A nanobody against thioredoxin domain-containing protein 17

Let us begin with a methionine. It sits on a helix of our target, thioredoxin domain-containing protein 17 from Endopterygota, offering a flexible, greasy side chain in a neighbourhood full of charges. Every structure and every effect on binding here is a computer prediction, with nothing measured.

The target: MVSNVEIKGFQEFAKYTQNIDPNGPPVFFYFSGEKSADGNSWCPDCVEAEPIVKAYLTELKKSVIFAYVDVGNREYWKDKACPFRTDSRTRLMVIPTIVKWKGVQRLEGEQCTKRELLQMLFEEED

The starting nanobody: EVQLVESGGGLVQAGGSLRLSCVASGITLRNSILAWYRQPPGNERDWVATILRKSSVSADSVKGRFTVSRDNAKNTLYLQMNSLEPEDTATYYCWDNQKLIWGQGTLVTVSS

Predicted structure:
């Protein structure tokens, strides 16, 4: 069963990570660009990957928390000082990116559209 | 001390082929999830392909032209590159997703 969480911006992300239950379900963060009123992100790669990831999650047989993280607008993200790029917990170089919290694995960009890699990230134990 | 050492890069004409090798030490490749990345001059690293325990997955830009494989007896990961184009010019890196280590890279230059 997948529990969905929505997080907007870095301060909300940072606060959320401080409260993650280490004995709870594994937490996966999906980092994506801000969506407009039409529901579409300014990030074309994020728009392509999101439905694929969500369709995969409907098939998942284990309990996880899927946290959708809105990283902000394009100008904010492209700034090299963007906290999502500089913070040691994220160090993002590209969006979309999926990070397993406290894991070593992540998927970046086009990798997020590949079913075999999604299966590796969400289903394989460390 | 885990190390990944790439080799096999060089200068090749467009339409040619190269085979890159990544020799691992300090780990057993049989149980590892490994990937090839490339960094074109002046650009960011791009994912090329990942080999899983029983399958492999490639970026769309190289699908059908590049094949990743492993030889567990030699503890070596391979990238067979065919139909090379100038856009394939890059330093190619081997990456172990579980140990979070990179190799030193091997330069491939494709001339037109």
């Amino acid at each position: 069963m997948v529990s969905n969480v929505e997080i907007k911006g870095f301060q909300e992300f940072a606060k959320y990570t401080q409260n993650i239950d280490p004995n709870g379900p594994p937490v996966f963060f999906y980092f994506s660009g801000e969506k407009s009123a039409d529901g579409n992100s300014w990030c074309p790669d994020c728009v392509e990957a999101e439905p694929i990831v969500k369709a995969y999650l409907t098939e998942l047989k284990k309990s996880v928390i899927f946290a959708y993280v809105d990283v902000g607008n394009r100008e904010y993200w492209k700034d090299k000082a963007c906290p999502f790029r500089t913070d040691s917990r994220t160090r993002l170089m590209v969006i979309p990116t999926i990070v397993k919290w406290k894991g070593v694995q992540r998927l970046e960009g086009e990798q997020c559209t590949k079913r075999e890699l999604l299966q590796m990230l969400f289903e394989e134990e460390d | 001390e885990v190390q990944l050492v790439e080799s096999g890069g060089g200068l090749v004409q467009a339409g040619g082929s190269l085979r890159l090798s990544c020799v691992a030490s300090g780990i057993t490749l049989r149980n590892s999830i490994l990937a090839w990345y490339r960094q074109p001059p002046g650009n960011e690293r791009d994912w090329v392909a990942t080999i899983l325990r029983k399958s492999s997955v490639s970026a769309d830009s190289v699908k059908g032209r590049f094949t990743v494989s492993r030889d567990n007896a030699k503890n070596t990961l391979y990238l067979q590159m065919n139909s090379l184009e100038p856009e394939d010019t890059a330093t190619y890196y081997c990456w172990d997703n579980q140990k979070l280590i990179w190799g030193q890279g091997t330069l491939v230059t494709v001339s037109s």

We number each chain sequentially, without an antibody numbering scheme. That methionine is target M120, and binder I33 rests against it. Nearby, binder W47 lies across target E110, Q111, K114 and L117, while binder D60 forms a salt bridge with K114. Mutations are always in the binder, and its contact partners are always in the target.

Round 1. We start with I33R in CDR1, where isoleucine touches M120. The complex is predicted to be more stable than the starting one. Arginine keeps M120, adds a salt bridge to E124 and hydrogen-bonds to the backbone of E125. Its long stem and charged tip probably suit this greasy spot with an acidic rim. R33 joins the running best.

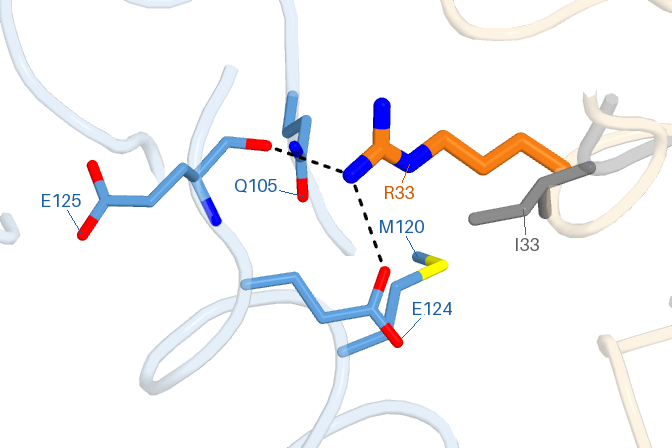
I33R beside target Q105, M120, E124 and E125, with the old side chain gray, the new one orange and target residues blue. Only one of the repeated predictions is pictured each time, with dashes for its possible hydrogen bonds; the text counts only contacts that most of the models share.

Round 2. R33I undoes that mutation, giving up the residue that reaches M120, E124 and E125, while V57A shortens a CDR2 residue lying against K114 and L117. The variant is modelled as about as good a binder as the running best. I33 retains only M120, and A57 keeps both neighbours. These contacts do not explain why losing the salt bridge costs so little. We keep neither mutation.

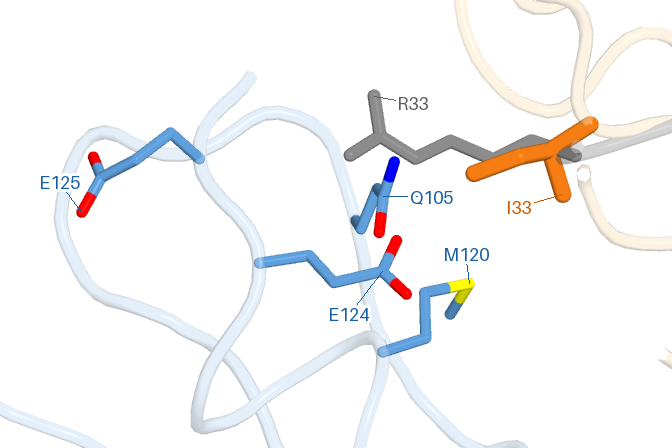
R33I with target Q105, M120, E124 and E125.

Round 3. Now L100F in CDR3, where leucine only grazes V104. Predicted affinity rises above the running best. Phenylalanine settles against R91, and elsewhere binder Y37 gains a hydrogen bond to E108 and binder Q98 meets V104. A flat ring is a good partner for arginine, which may help seat the loop. We carry F100 forward.

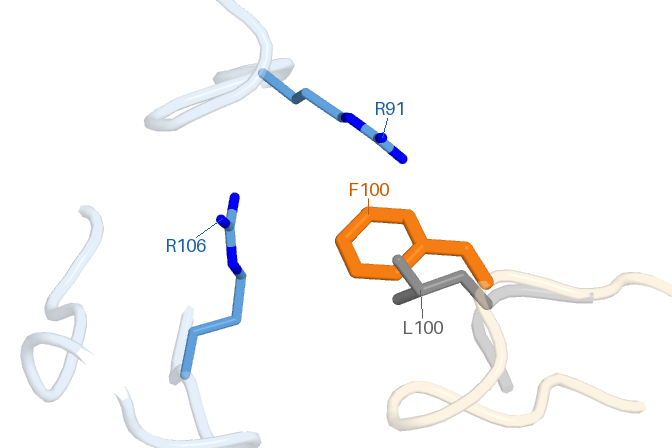
L100F with target R91 and R106, the old binder laid onto the new pose.

Round 4. R33F replaces an arginine that now touches Q105 and M120 and pairs with E124. Against the running best, the variant loses on computed affinity. Phenylalanine holds only M120, presumably because it has no polar group to offer Q105 or E124. R33 stays.

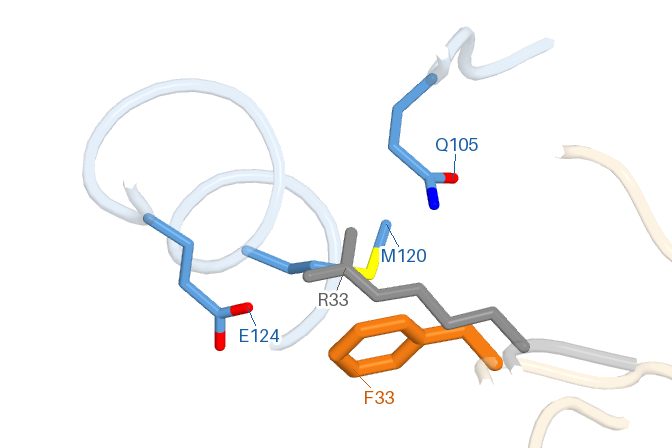
R33F with target Q105, M120 and E124.

Round 5. R33L changes that same arginine, and Q98T changes the CDR3 glutamine resting on V104. The modelled complex appears less stable than the running best. L33 touches only M120, T98 finds no lasting partner, and binder L52 slips off L117. Either mutation could be responsible, and both are dropped.

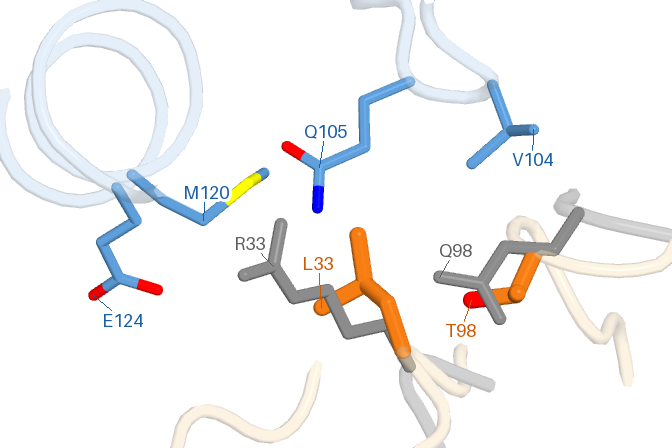
R33L and Q98T with target V104, Q105, M120 and E124.

Round 6. With Q98Y, a ring takes over from the glutamine beside V104. This is predicted to bind about as well as the running best. Tyrosine touches the same valine, so its extra bulk seems to buy nothing. We stay with Q98.

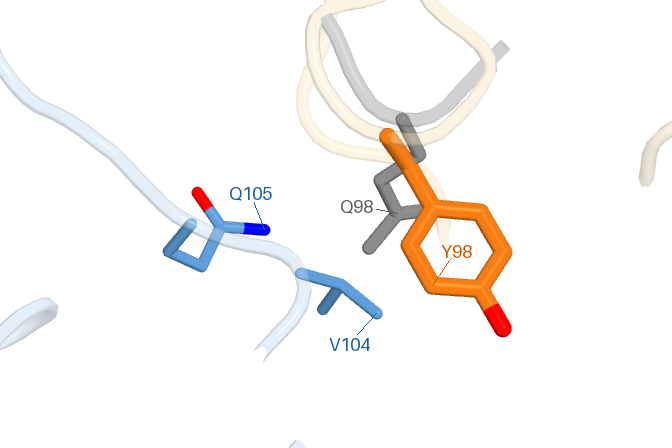
Q98Y with target V104 and Q105.

Round 7. A59Y enlarges a CDR2 alanine that just brushes E110 and K114. Expected affinity sinks far below the running best. The variant cannot be placed reliably on the target, so we have no new contacts to read. Plausibly the ring finds no room beside the patch held by binder W47 and D60. A59 remains.

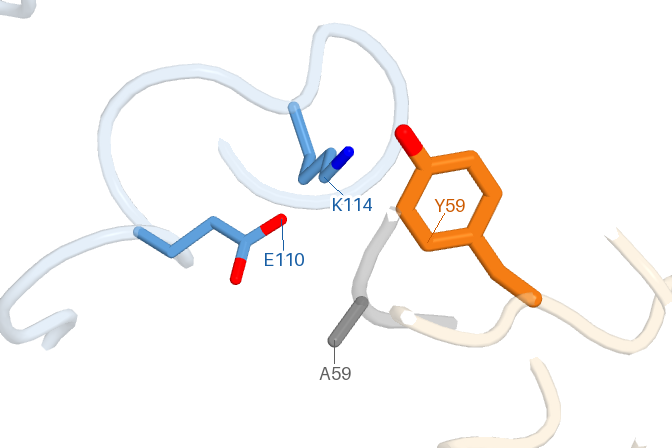
A59Y with target E110 and K114, the variant laid onto the earlier design's pose.

Round 8. We pair V57A with N97Q. The valine touches K114, E116 and L117, and the asparagine, in CDR3, touches R106. The variant ties with the running best on predicted affinity. A57 loses E116, while Q97 keeps R106 and hydrogen-bonds to the backbones of V104 and R106. Binder S58 also gains a backbone hydrogen bond with K114. Gains and losses may cancel, or all may be minor. Neither mutation is kept.

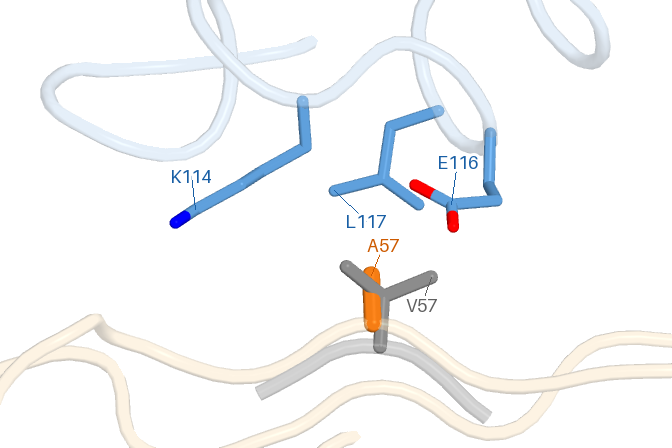
V57A with target K114, E116 and L117.

Round 9. R33W puts the largest side chain in place of the arginine spanning Q105, M120 and E124. The computed complex is far less stable than the running best. Tryptophan touches V104 through L107 and M120, and hydrogen-bonds to the R106 backbone, but the salt bridge is gone and the pose shifts. Despite some new contacts in CDR2, binder L52 leaves L117 and M120, and V57 leaves K114. Notice that one residue can gain contacts while apparently pulling its neighbours out of place. We keep R33.

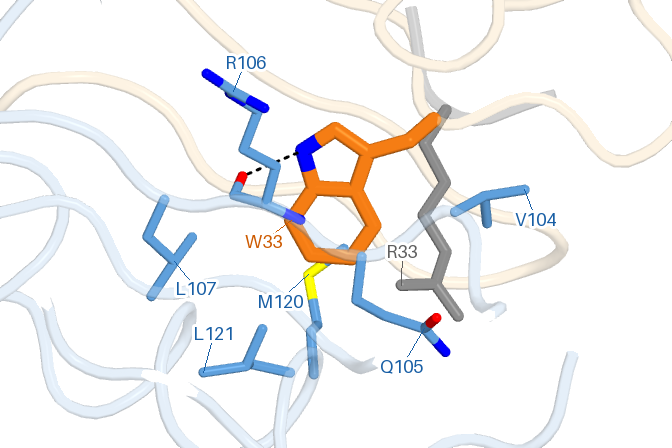
R33W with target V104, Q105, R106, L107, M120 and L121, the old binder laid onto the new pose.

Round 10. S58R changes a CDR2 serine that hardly reaches K114. The prediction is a worse binder than the running best. Arginine makes no firmer contact, so the contacts offer little explanation, though a positive charge near lysine may be unwelcome. S58 stays.

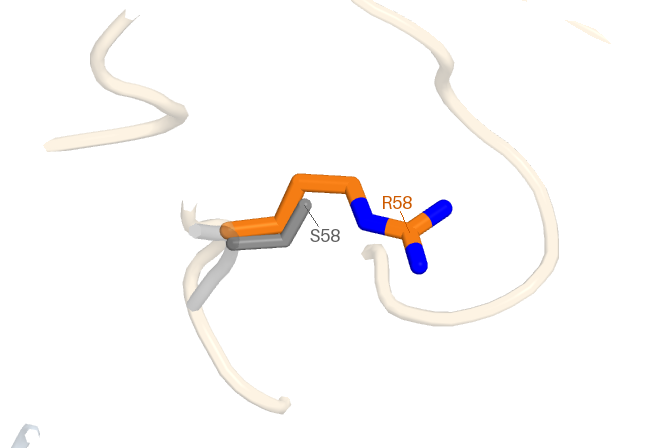
S58R, with no target residue close enough to be drawn.

Round 11. F100Y adds a hydroxyl to the ring lying against R91. Modelled affinity falls below the running best. Tyrosine only skims R91 and R106, and binder L52 loses M120. Perhaps the hydroxyl keeps the ring from seating closely. We retain F100.

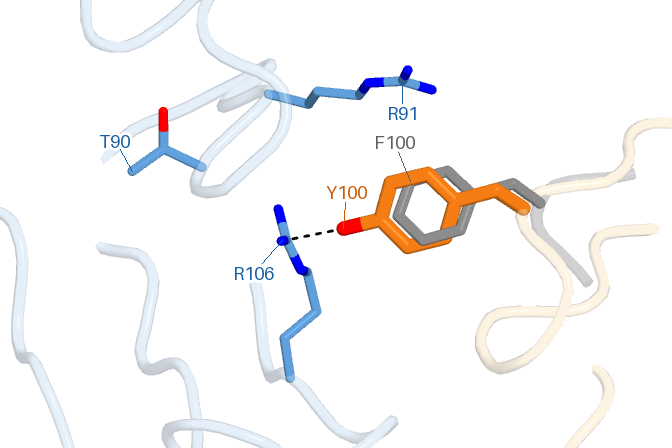
F100Y with target T90, R91 and R106.

Round 12. R33Y comes together with N97Q, replacing the arginine at Q105, M120 and E124 and the asparagine at R106. This variant wins over the running best on predicted affinity. Y33 keeps Q105 and M120 and hydrogen-bonds to E124, while Q97 lightly brushes V104, Q105 and R106. Tyrosine supplies the polar tip that phenylalanine lacked, a tempting explanation, but neither mutation is tested alone. Both go forward.

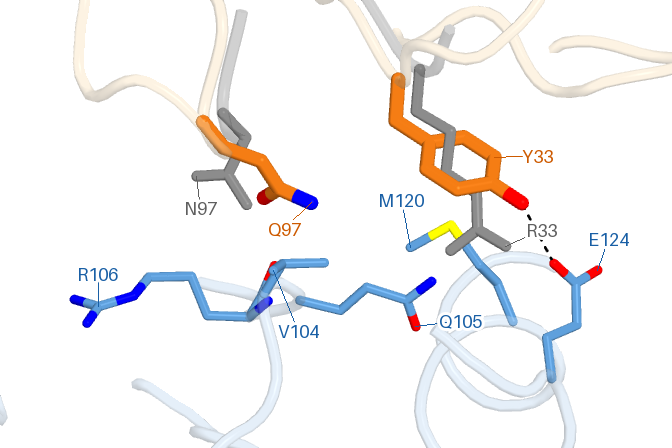
R33Y and N97Q with target V104, Q105, R106, M120 and E124.

Round 13. Q97Y replaces that glutamine, with its faint touch on V104, Q105 and R106. The complex is predicted to be far less stable than the running best. Y97 hydrogen-bonds to Q111 and touches M120, and binder Y33 leans against E124. However, the binder loses three links: Y37 to E108, L52 to L117 and W95 to M93. The ring probably wedges in at its neighbours' expense. Q97 stays.

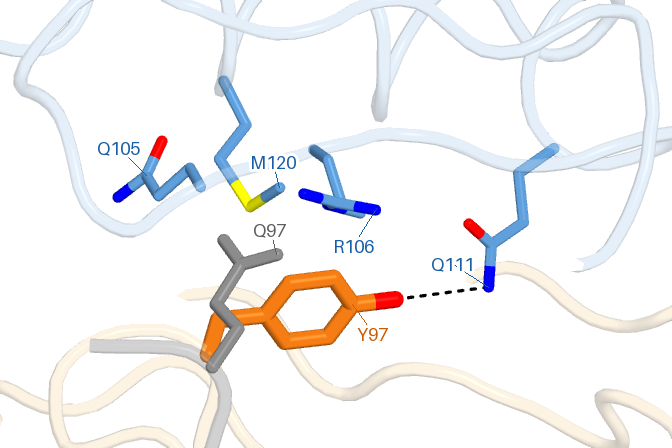
Q97Y with target Q105, R106, Q111 and M120, the old binder laid onto the new pose.

Round 14. S55G removes a CDR2 side chain at the fringe of E116. The variant is expected to bind about as well as the running best. Glycine has no stable partner, and binder L52 and W95 lose L117 and M93, so those two losses need not be costly in themselves. The serine seems to contribute little, and we leave it in place.

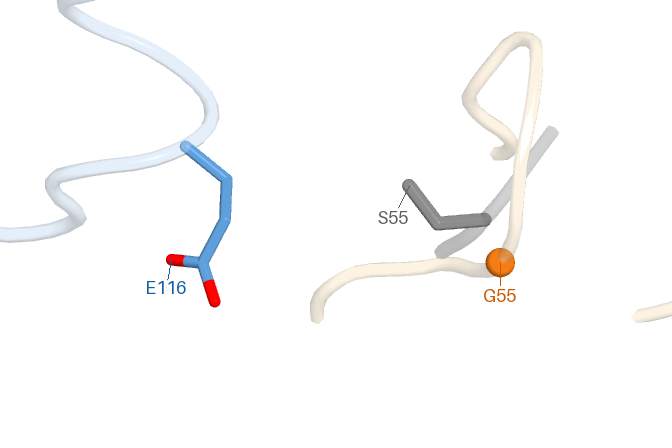
S55G with target E116.

Round 15. L52F changes the CDR2 leucine on L117, and Q98T the glutamine on V104. Computed affinity drops far below the running best. F52 moves to M120, and T98 scarcely reaches V104. Binder Y33 loses its hydrogen bond to E124, W95 loses M93, and F100 loses a contact it had with R106. This round alone cannot apportion the damage, and we discard the pair.

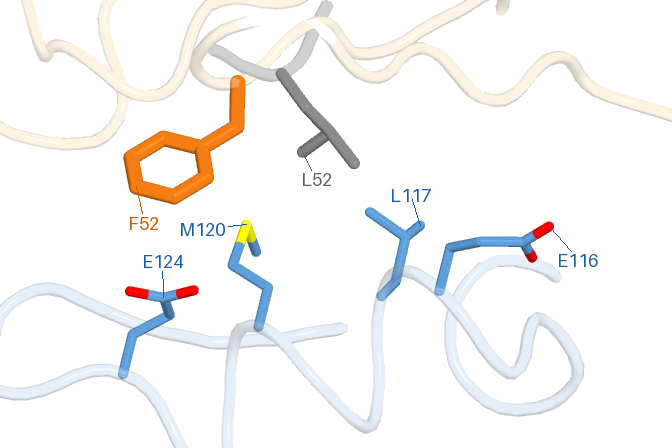
L52F with target E116, L117, M120 and E124.

Round 16. Here is L52F by itself, again replacing the leucine on L117. It ties with the running best on modelled affinity. F52 touches M120 and E124, perhaps making up for the hydrogen bond Y33 again loses. The comparison points to Q98T as the costly mutation in round 15, at least alongside F52. Threonine may be too short to sit on V104. We keep L52.

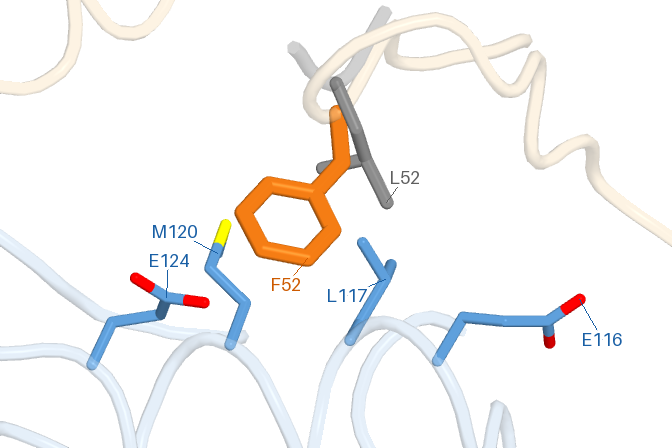
L52F with target E116, L117, M120 and E124.

Round 17. F100I exchanges the ring against R91 and R106 for a branched side chain. The predicted complex is far less stable than the running best. Isoleucine holds no steady contact, and binder W95 loses M93. As with the original leucine, greasiness seems a poor substitute for a flat aromatic face. F100 stays.

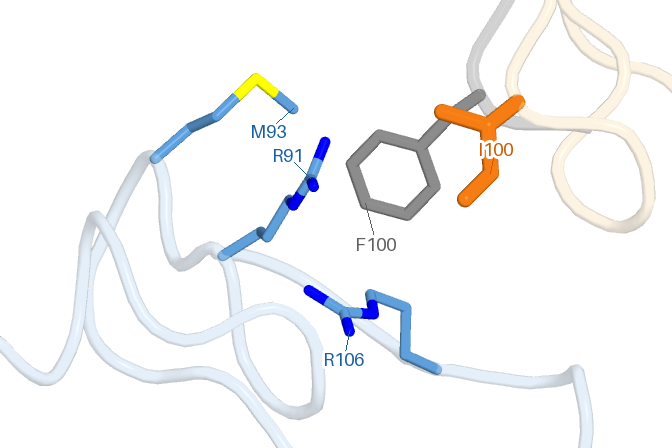
F100I with target R91, M93 and R106.

The overall best is therefore the design from round 12, carrying I33Y, N97Q and L100F. It is predicted to bind far better than the start, with a confidently modelled interface.

The final nanobody: EVQLVESGGGLVQAGGSLRLSCVASGITLRNSYLAWYRQPPGNERDWVATILRKSSVSADSVKGRFTVSRDNAKNTLYLQMNSLEPEDTATYYCWDQQKFIWGQGTLVTVSS

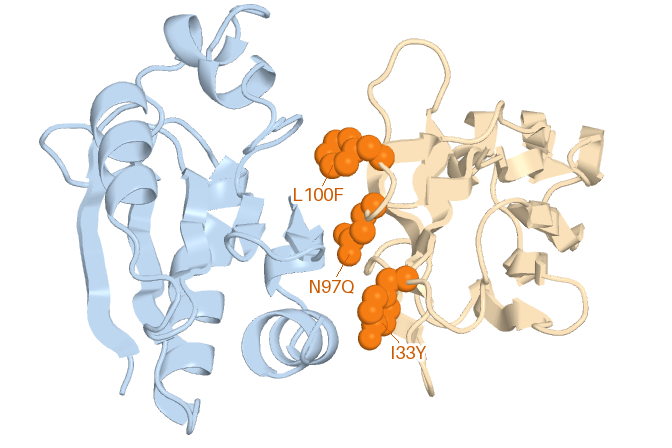
The whole final complex, target pale blue and binder pale orange, with side chains that differ from the start as orange spheres.

So what does this target want? The predictions favor a residue at binder position 33 that covers M120 and reaches E124 with a polar tip: arginine, or tyrosine in company with Q97. At position 100 they favor phenylalanine against R91 and R106, over tyrosine, leucine or isoleucine. At 98, glutamine or tyrosine can cover V104.

Around these lie binder contacts we never mutate, so their preferences are untested: Y37 with E108 and Q111, W47 across E110 to L117, T50 on L117, D60 with K114, and W95 and W102 on M93. Positions 52, 55 and 57 appear tolerant of the changes tried. The predictions argue against phenylalanine or tryptophan at 33, arginine at 58, tyrosine at 59 or 97, and probably threonine at 98. Above all, they favor new contacts that leave the rest of the interface seated.